Scientist: The target is TonB from Gammaproteobacteria, possibly just one domain of it: MAQRVSPAQEPRVDRAVGRERYLARLLRLIERQKSYPGAARRRNLEGRVEVSFTISCSGAVTDLQVAGGHGMLRKSARRAVQRALPLPAPPSGVKCPTRVRYRMLFELH

The starting design is a 68-residue minibinder: DLEAIRAELAAAGLPVVEFEEDGVTVLAARLPPPDPNRWRFLVLVFERRAGGEEYRSRPLTVIELDDD

Structure prediction before any mutation:
Amino acid sequence: MAQRVSPAQEPRVDRAVGRERYLARLLRLIERQKSYPGAARRRNLEGRVEVSFTISCSGAVTDLQVAGGHGMLRKSARRAVQRALPLPAPPSGVKCPTRVRYRMLFELH
Amino acid sequence: DLEAIRAELAAAGLPVVEFEEDGVTVLAARLPPPDPNRWRFLVLVFERRAGGEEYRSRPLTVIELDDD
Repeated sequence: MAQRVSPAQEPRVDRAVGRERYLARLLRLIERQKSYPGAARRRNLEGRVEVSFTISCSGAVTDLQVAGGHGMLRKSARRAVQRALPLPAPPSGVKCPTRVRYRMLFELH
Repeated sequence: DLEAIRAELAAAGLPVVEFEEDGVTVLAARLPPPDPNRWRFLVLVFERRAGGEEYRSRPLTVIELDDD
């Protein structure tokens, strides 16, 4: 049996919902702008694209980086972020400027 | 689906917050950070379809905030 060693988590209880709500809102805004490129759909190209960027205290985005996946998917991911600007400013529970990183998924149903 | 995901998160013992915003149910779980200065969140976003059916969007998205 593996010995259970839990690191002491510093609870940020008064900030927990604020951070998750902000991140969820960011994802919704960006995913709303995502489009599957027609050429990628015709070729059944799928995959994940790593998206990272820095959000300023005003909600401005800098240093947008897109990596992984096929080039057509990367181009679509970059455009989705650009079309979602301006993003909401980070609430007081979120450090600003801050860096966000997530994987944008392109799947055909 | 949402209930299967809730059960999986509960079985893993992950702290989960659930809230609704504009008719969209959000589940967010905290994953252990890869180092003490970073936070990792598993954010699940669910959207409702027109006509009342729940629209499953990307149910498993790991998003990280840099805490330094």

How does it sit?

Colleague: Everything said here about structures and binding comes from computational prediction rather than measurement. The binder lays its strands across a target helix running through R19, E20, R21, L23, A24, L27 and R28. Binder E64 and D66 also pair backbone to backbone with R101 and R99 on a target strand.

Scientist: What does P15T/R30V do?

Colleague: It underperforms in silico. Binder P15 has no lasting target contact, while R30 forms a salt bridge with target E20 that valine cannot make. That loss may matter, but the design has no reliable pose, and the substitutions cannot be separated.

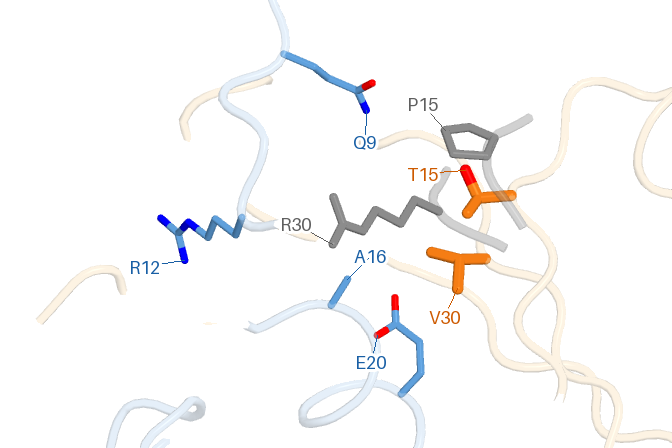
R30V and P15T overlaid on the earlier pose near target Q9, R12, A16 and E20, with old side chains gray, new ones orange and target residues blue. Each close-up shows one of several predicted models, with close polar atoms joined by dashes; the text counts only contacts that most of the models share.

Scientist: And R30Y/E64K?

Colleague: The pair is predicted to weaken binding, and its placement is uncertain. It removes the charge facing target E20, and puts lysine where binder E64 forms a salt bridge with target R101. Repulsion there is plausible, though either substitution could contribute.

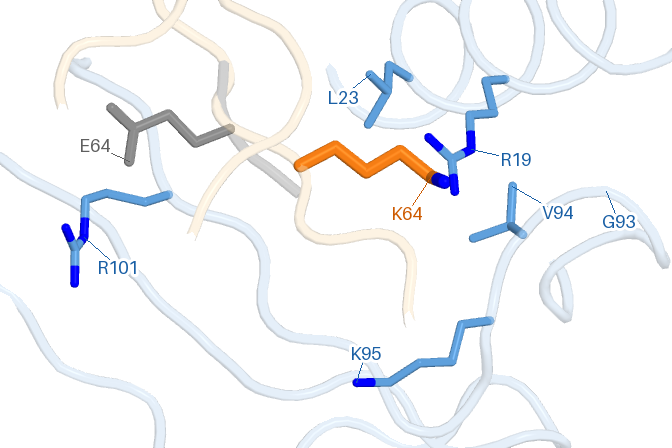
E64K overlaid on the earlier pose near target R19, K95 and R101.

Scientist: What about V17P in the binder's first strand?

Colleague: It underperforms in silico, with no dependable pose. The valine rests against target V17 and E20. Proline lacks a backbone NH and fits strands poorly, so it may distort this one.

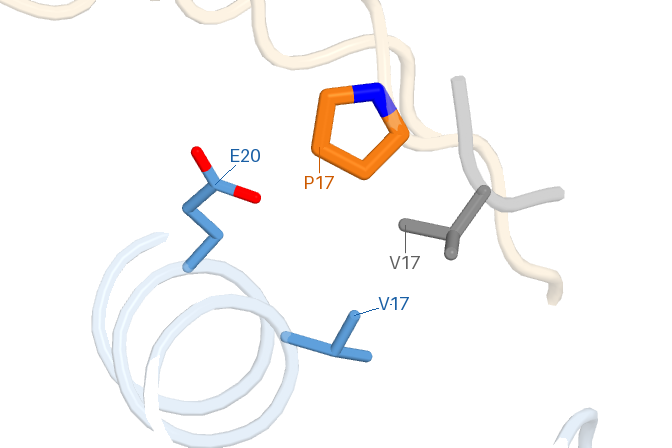
V17P with target V17 and E20.

Scientist: How does E21K fare?

Colleague: Predicted binding weakens sharply. Binder E21 lies against target R21 and forms a salt bridge with it. No clear pose emerges with lysine, whose positive charge probably suits this arginine-rich face badly.

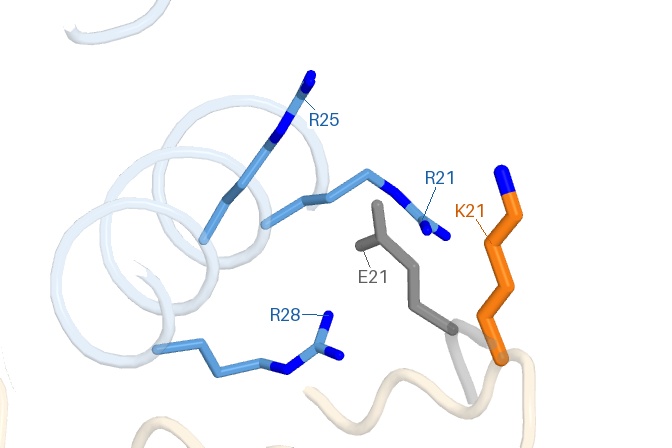
E21K overlaid on the earlier pose near target R21, R25 and R28.

Scientist: And L65F/D66N?

Colleague: This design underperforms in silico and finds no settled placement. Binder L65 touches target R19 and L23, while D66 hydrogen bonds to T98 and lies along R99. The ring may crowd its site, or the lost negative charge may matter.

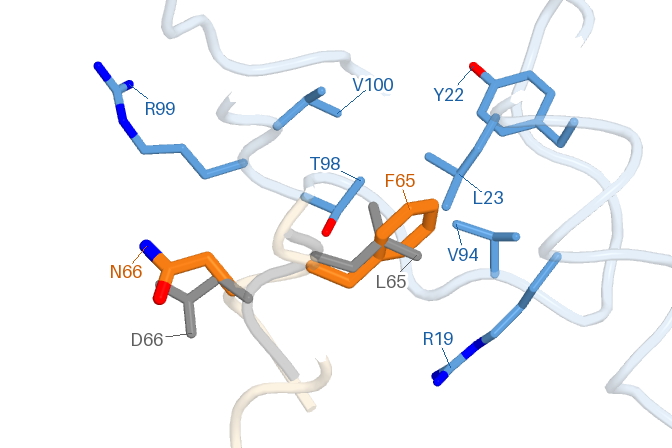
L65F and D66N overlaid on the earlier pose near target R19, L23, T98 and R99.

Scientist: What happens with I63N?

Colleague: Binding is predicted to weaken. Binder I63 nestles among target L23, L27, V100 and Y102, between helix and strand. The new pose is uncertain, but a polar amide probably fits that hydrophobic patch poorly.

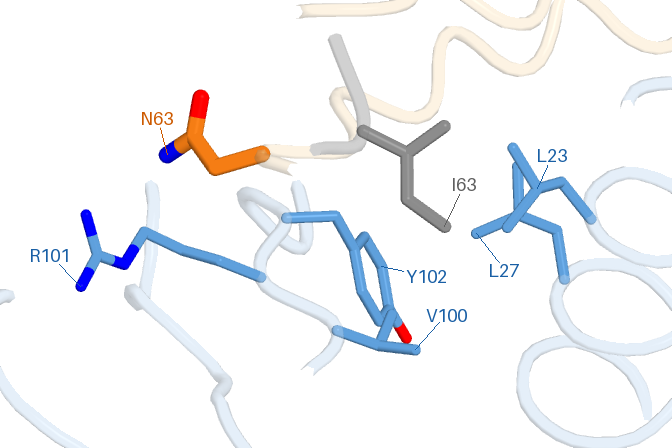
I63N overlaid on the earlier pose near target L23, L27, V100 and Y102.

Scientist: What about A28V/D67N?

Colleague: It outperforms in silico and becomes the parent sequence. Binder V28 touches target E20, as alanine does, and valine generally favors strands. In the tail, N67 gives up the salt bridge with target R19 and only grazes K95. Binder V26 loses target A24 and D66 its hydrogen bond to T98, so the contacts do not explain the gain.

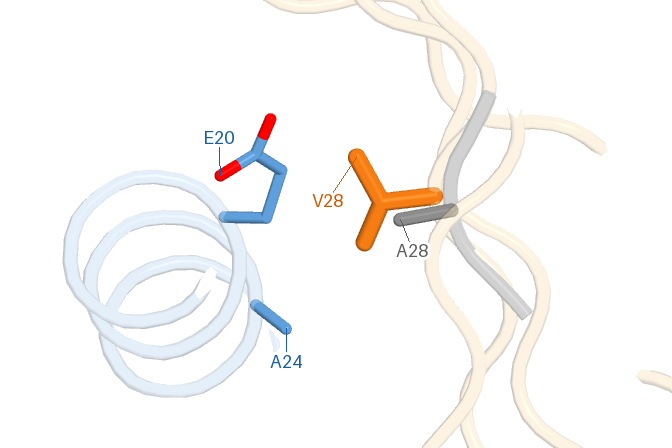
A28V near target E20 and A24, with the old binder overlaid on the new pose.

Scientist: From that parent, what does V28R/R38Y do?

Colleague: It underperforms badly in silico, leaving no trustworthy pose. Tyrosine removes binder R38's like charge near target R101, but a long, charged arginine may not fit where V28 meets target E20. Neither effect is isolated.

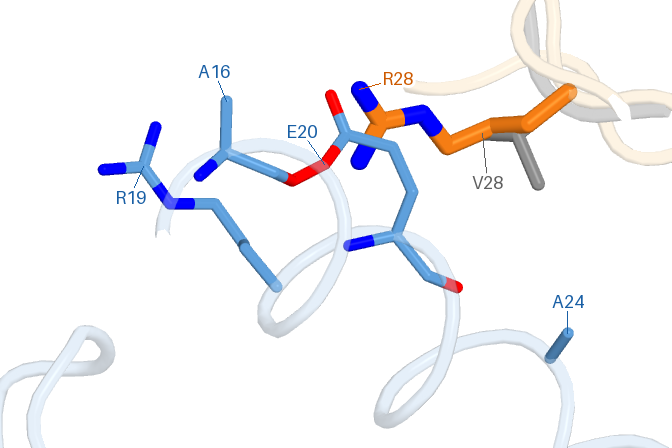
V28R overlaid on the earlier pose near target A16, R19, E20 and A24.

Scientist: And F19Q/E20M in the binder?

Colleague: Much weaker binding is predicted, with the placement unresolved. Binder F19 covers target E20 and R21, while the binder's own E20 only brushes target R4 and R21. Losing the nonpolar cover is a plausible cause, though methionine may contribute.

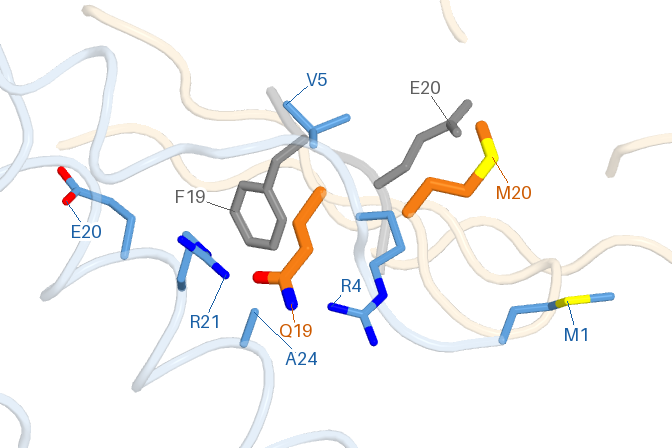
F19Q and E20M with target R4, E20, R21 and A24.

Scientist: How about F19I/D68Q?

Colleague: This pair is predicted to strengthen binding, and both substitutions carry forward. Binder I19 keeps target R21 but not E20, and Q68 loses the aspartate's faint touch on K95. Elsewhere, binder V26 regains target A24 and R58 meets E31, while V43 loses A24 and I63 loses L27. Position 19 apparently needs no ring, but the source of the gain is unclear.

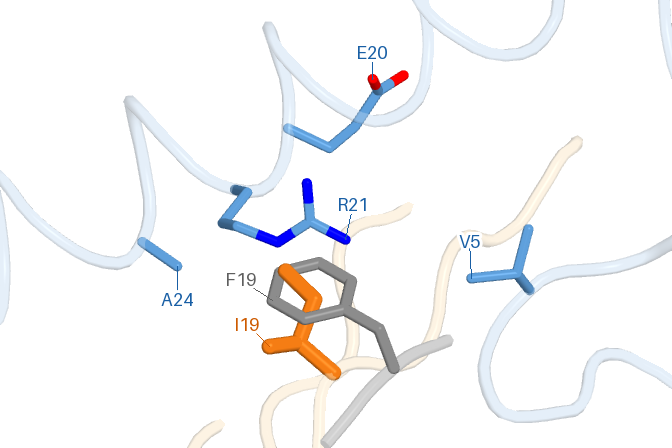
F19I with target V5, E20, R21 and A24.

Scientist: What does F41I/E64D do?

Colleague: It underperforms heavily in silico and yields no firm pose. Binder F41 spans target R19, E20 and L23, and E64 reaches R101. Both replacements are smaller, so either could fall short of its partners.

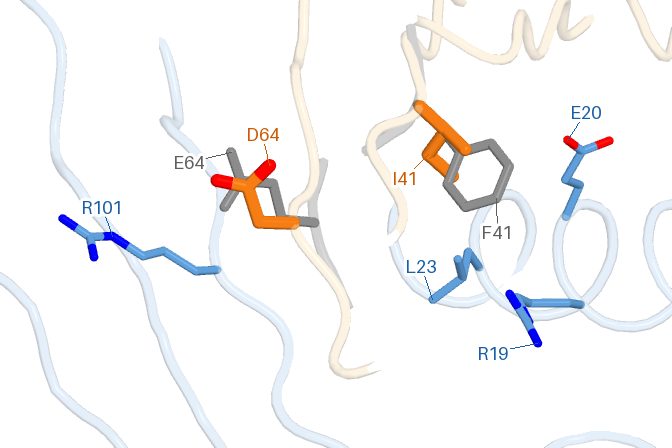
F41I and E64D with target R19, E20, L23 and R101.

Scientist: And P15R/N67D?

Colleague: Predicted binding is far weaker. Binder position 15 still has no lasting contact, and D67 skims target K95 like the asparagine, without recovering the R19 salt bridge. Binder I63 loses target V100, but the contacts hardly explain so large a drop.

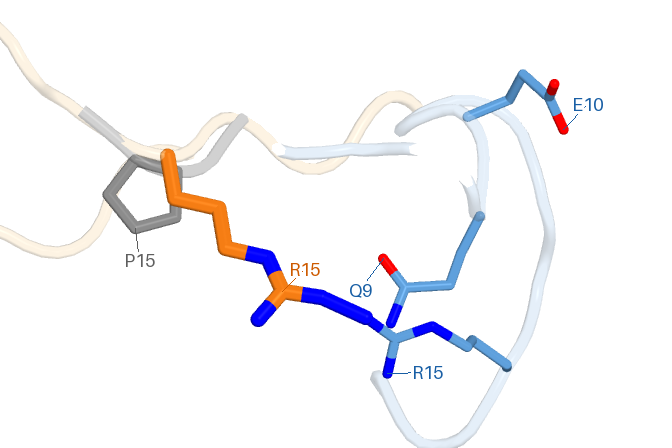
P15R with target Q9, E10 and R15.

Scientist: What about F41Y?

Colleague: It performs about the same in silico, so the parent sequence stays. The ring still covers target R19, E20 and L23, and a new hydrogen bond to R19 brings no evident benefit.

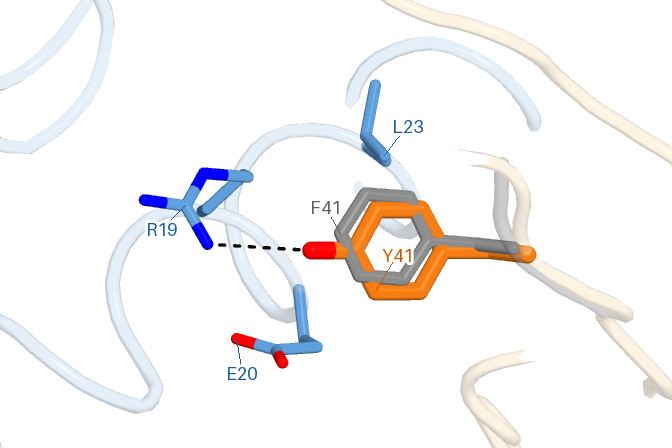
F41Y with target R19, E20 and L23.

Scientist: And V17A/D66N?

Colleague: The design is predicted to weaken binding greatly. Binder A17 still touches target E20. N66 keeps the hydrogen bonds to target T98 and R99 but no longer nestles against R99. Binder R58 also loses target E31, and I63 loses V100. Both designs containing D66N fall behind, though neither isolates it.

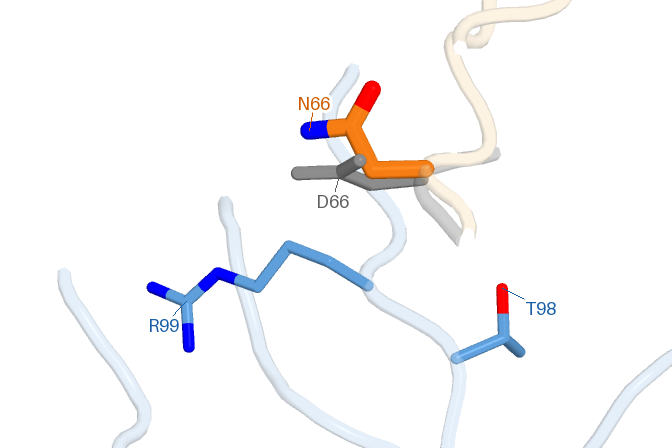
D66N with target T98 and R99.

Scientist: How does F41T fare?

Colleague: It underperforms by a wide margin in silico, with no credible pose. Threonine probably cannot cover target R19, E20 and L23 as the ring does. Since tyrosine is tolerated and the isoleucine design also drops, this position seems to favor a large aromatic side chain.

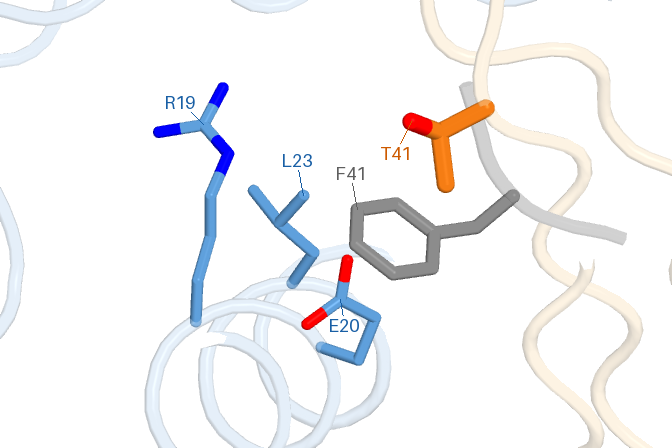
F41T with target R19, E20 and L23.

Scientist: What about R30Y/Q68N?

Colleague: It outperforms in silico and is the new parent sequence. In the outgoing parent, binder R30 sits near the like charge of target R19. Tyrosine instead hydrogen bonds to R19 and E20 and rests on E20, while N68 just brushes K95.

Binder I19 gains target E20, R38 bonds to R99's backbone, and D66 settles against T98. Binder E21 and V24 lose target R28, and F41 loses E20. Tyrosine is the likelier contributor, though not isolated. Its earlier showing involves E64K and a different parent.

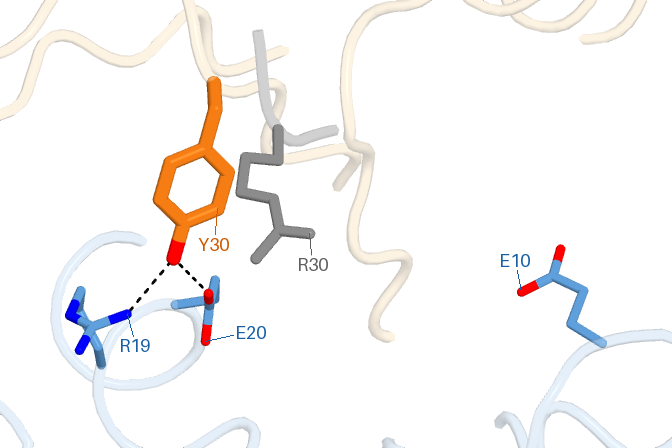
R30Y with target E10, R19 and E20.

Scientist: And R58I?

Colleague: It is predicted to strengthen binding greatly and is kept. Arginine in this binder loop makes only glancing contact with target L27, R28 and E31, whereas isoleucine sits snugly against them. It probably suits the leucine and the nonpolar stems of the charged residues, and removes a positive charge near R28. Binder V24 and V45 also pick up target R28, and I19 reaches target V17.

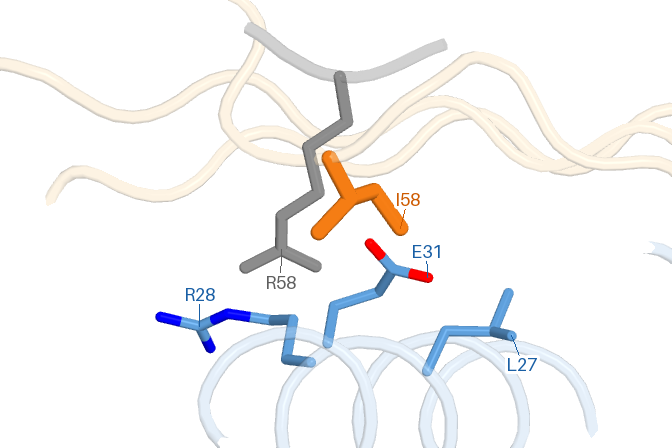
R58I with target L27, R28 and E31.

Scientist: Which design is best overall?

Colleague: That one, which far outperforms the start in silico and has a confidently predicted interface. It carries F19I/A28V/R30Y/R58I/D67N/D68N, and reads: DLEAIRAELAAAGLPVVEIEEDGVTVLVAYLPPPDPNRWRFLVLVFERRAGGEEYRSIPLTVIELDNN

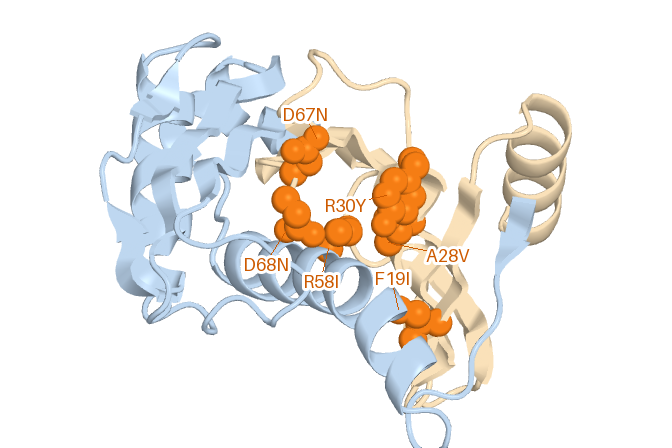
The final complex, with the target pale blue, the binder pale orange and side chains that differ from the start as orange spheres.

Scientist: So what does this target want from a binder?

Colleague: The predictions favor nonpolar cover along the target helix: isoleucine at binder 58 against L27, R28 and E31, isoleucine at 63 among L23, L27, V100 and Y102, and an aromatic ring at 41 over R19 and L23. Less directly, they support compact hydrophobic residues at binder 17, 19 and 28 and tyrosine at 30, all around target E20.

They also favor acidic residues facing target arginines, especially binder E21 opposite R21, and probably E64 and D66 along R101 and R99, where the binder extends the target's sheet. They disfavor lysine at binder 21, proline at 17, and small polar side chains at 41 or 63.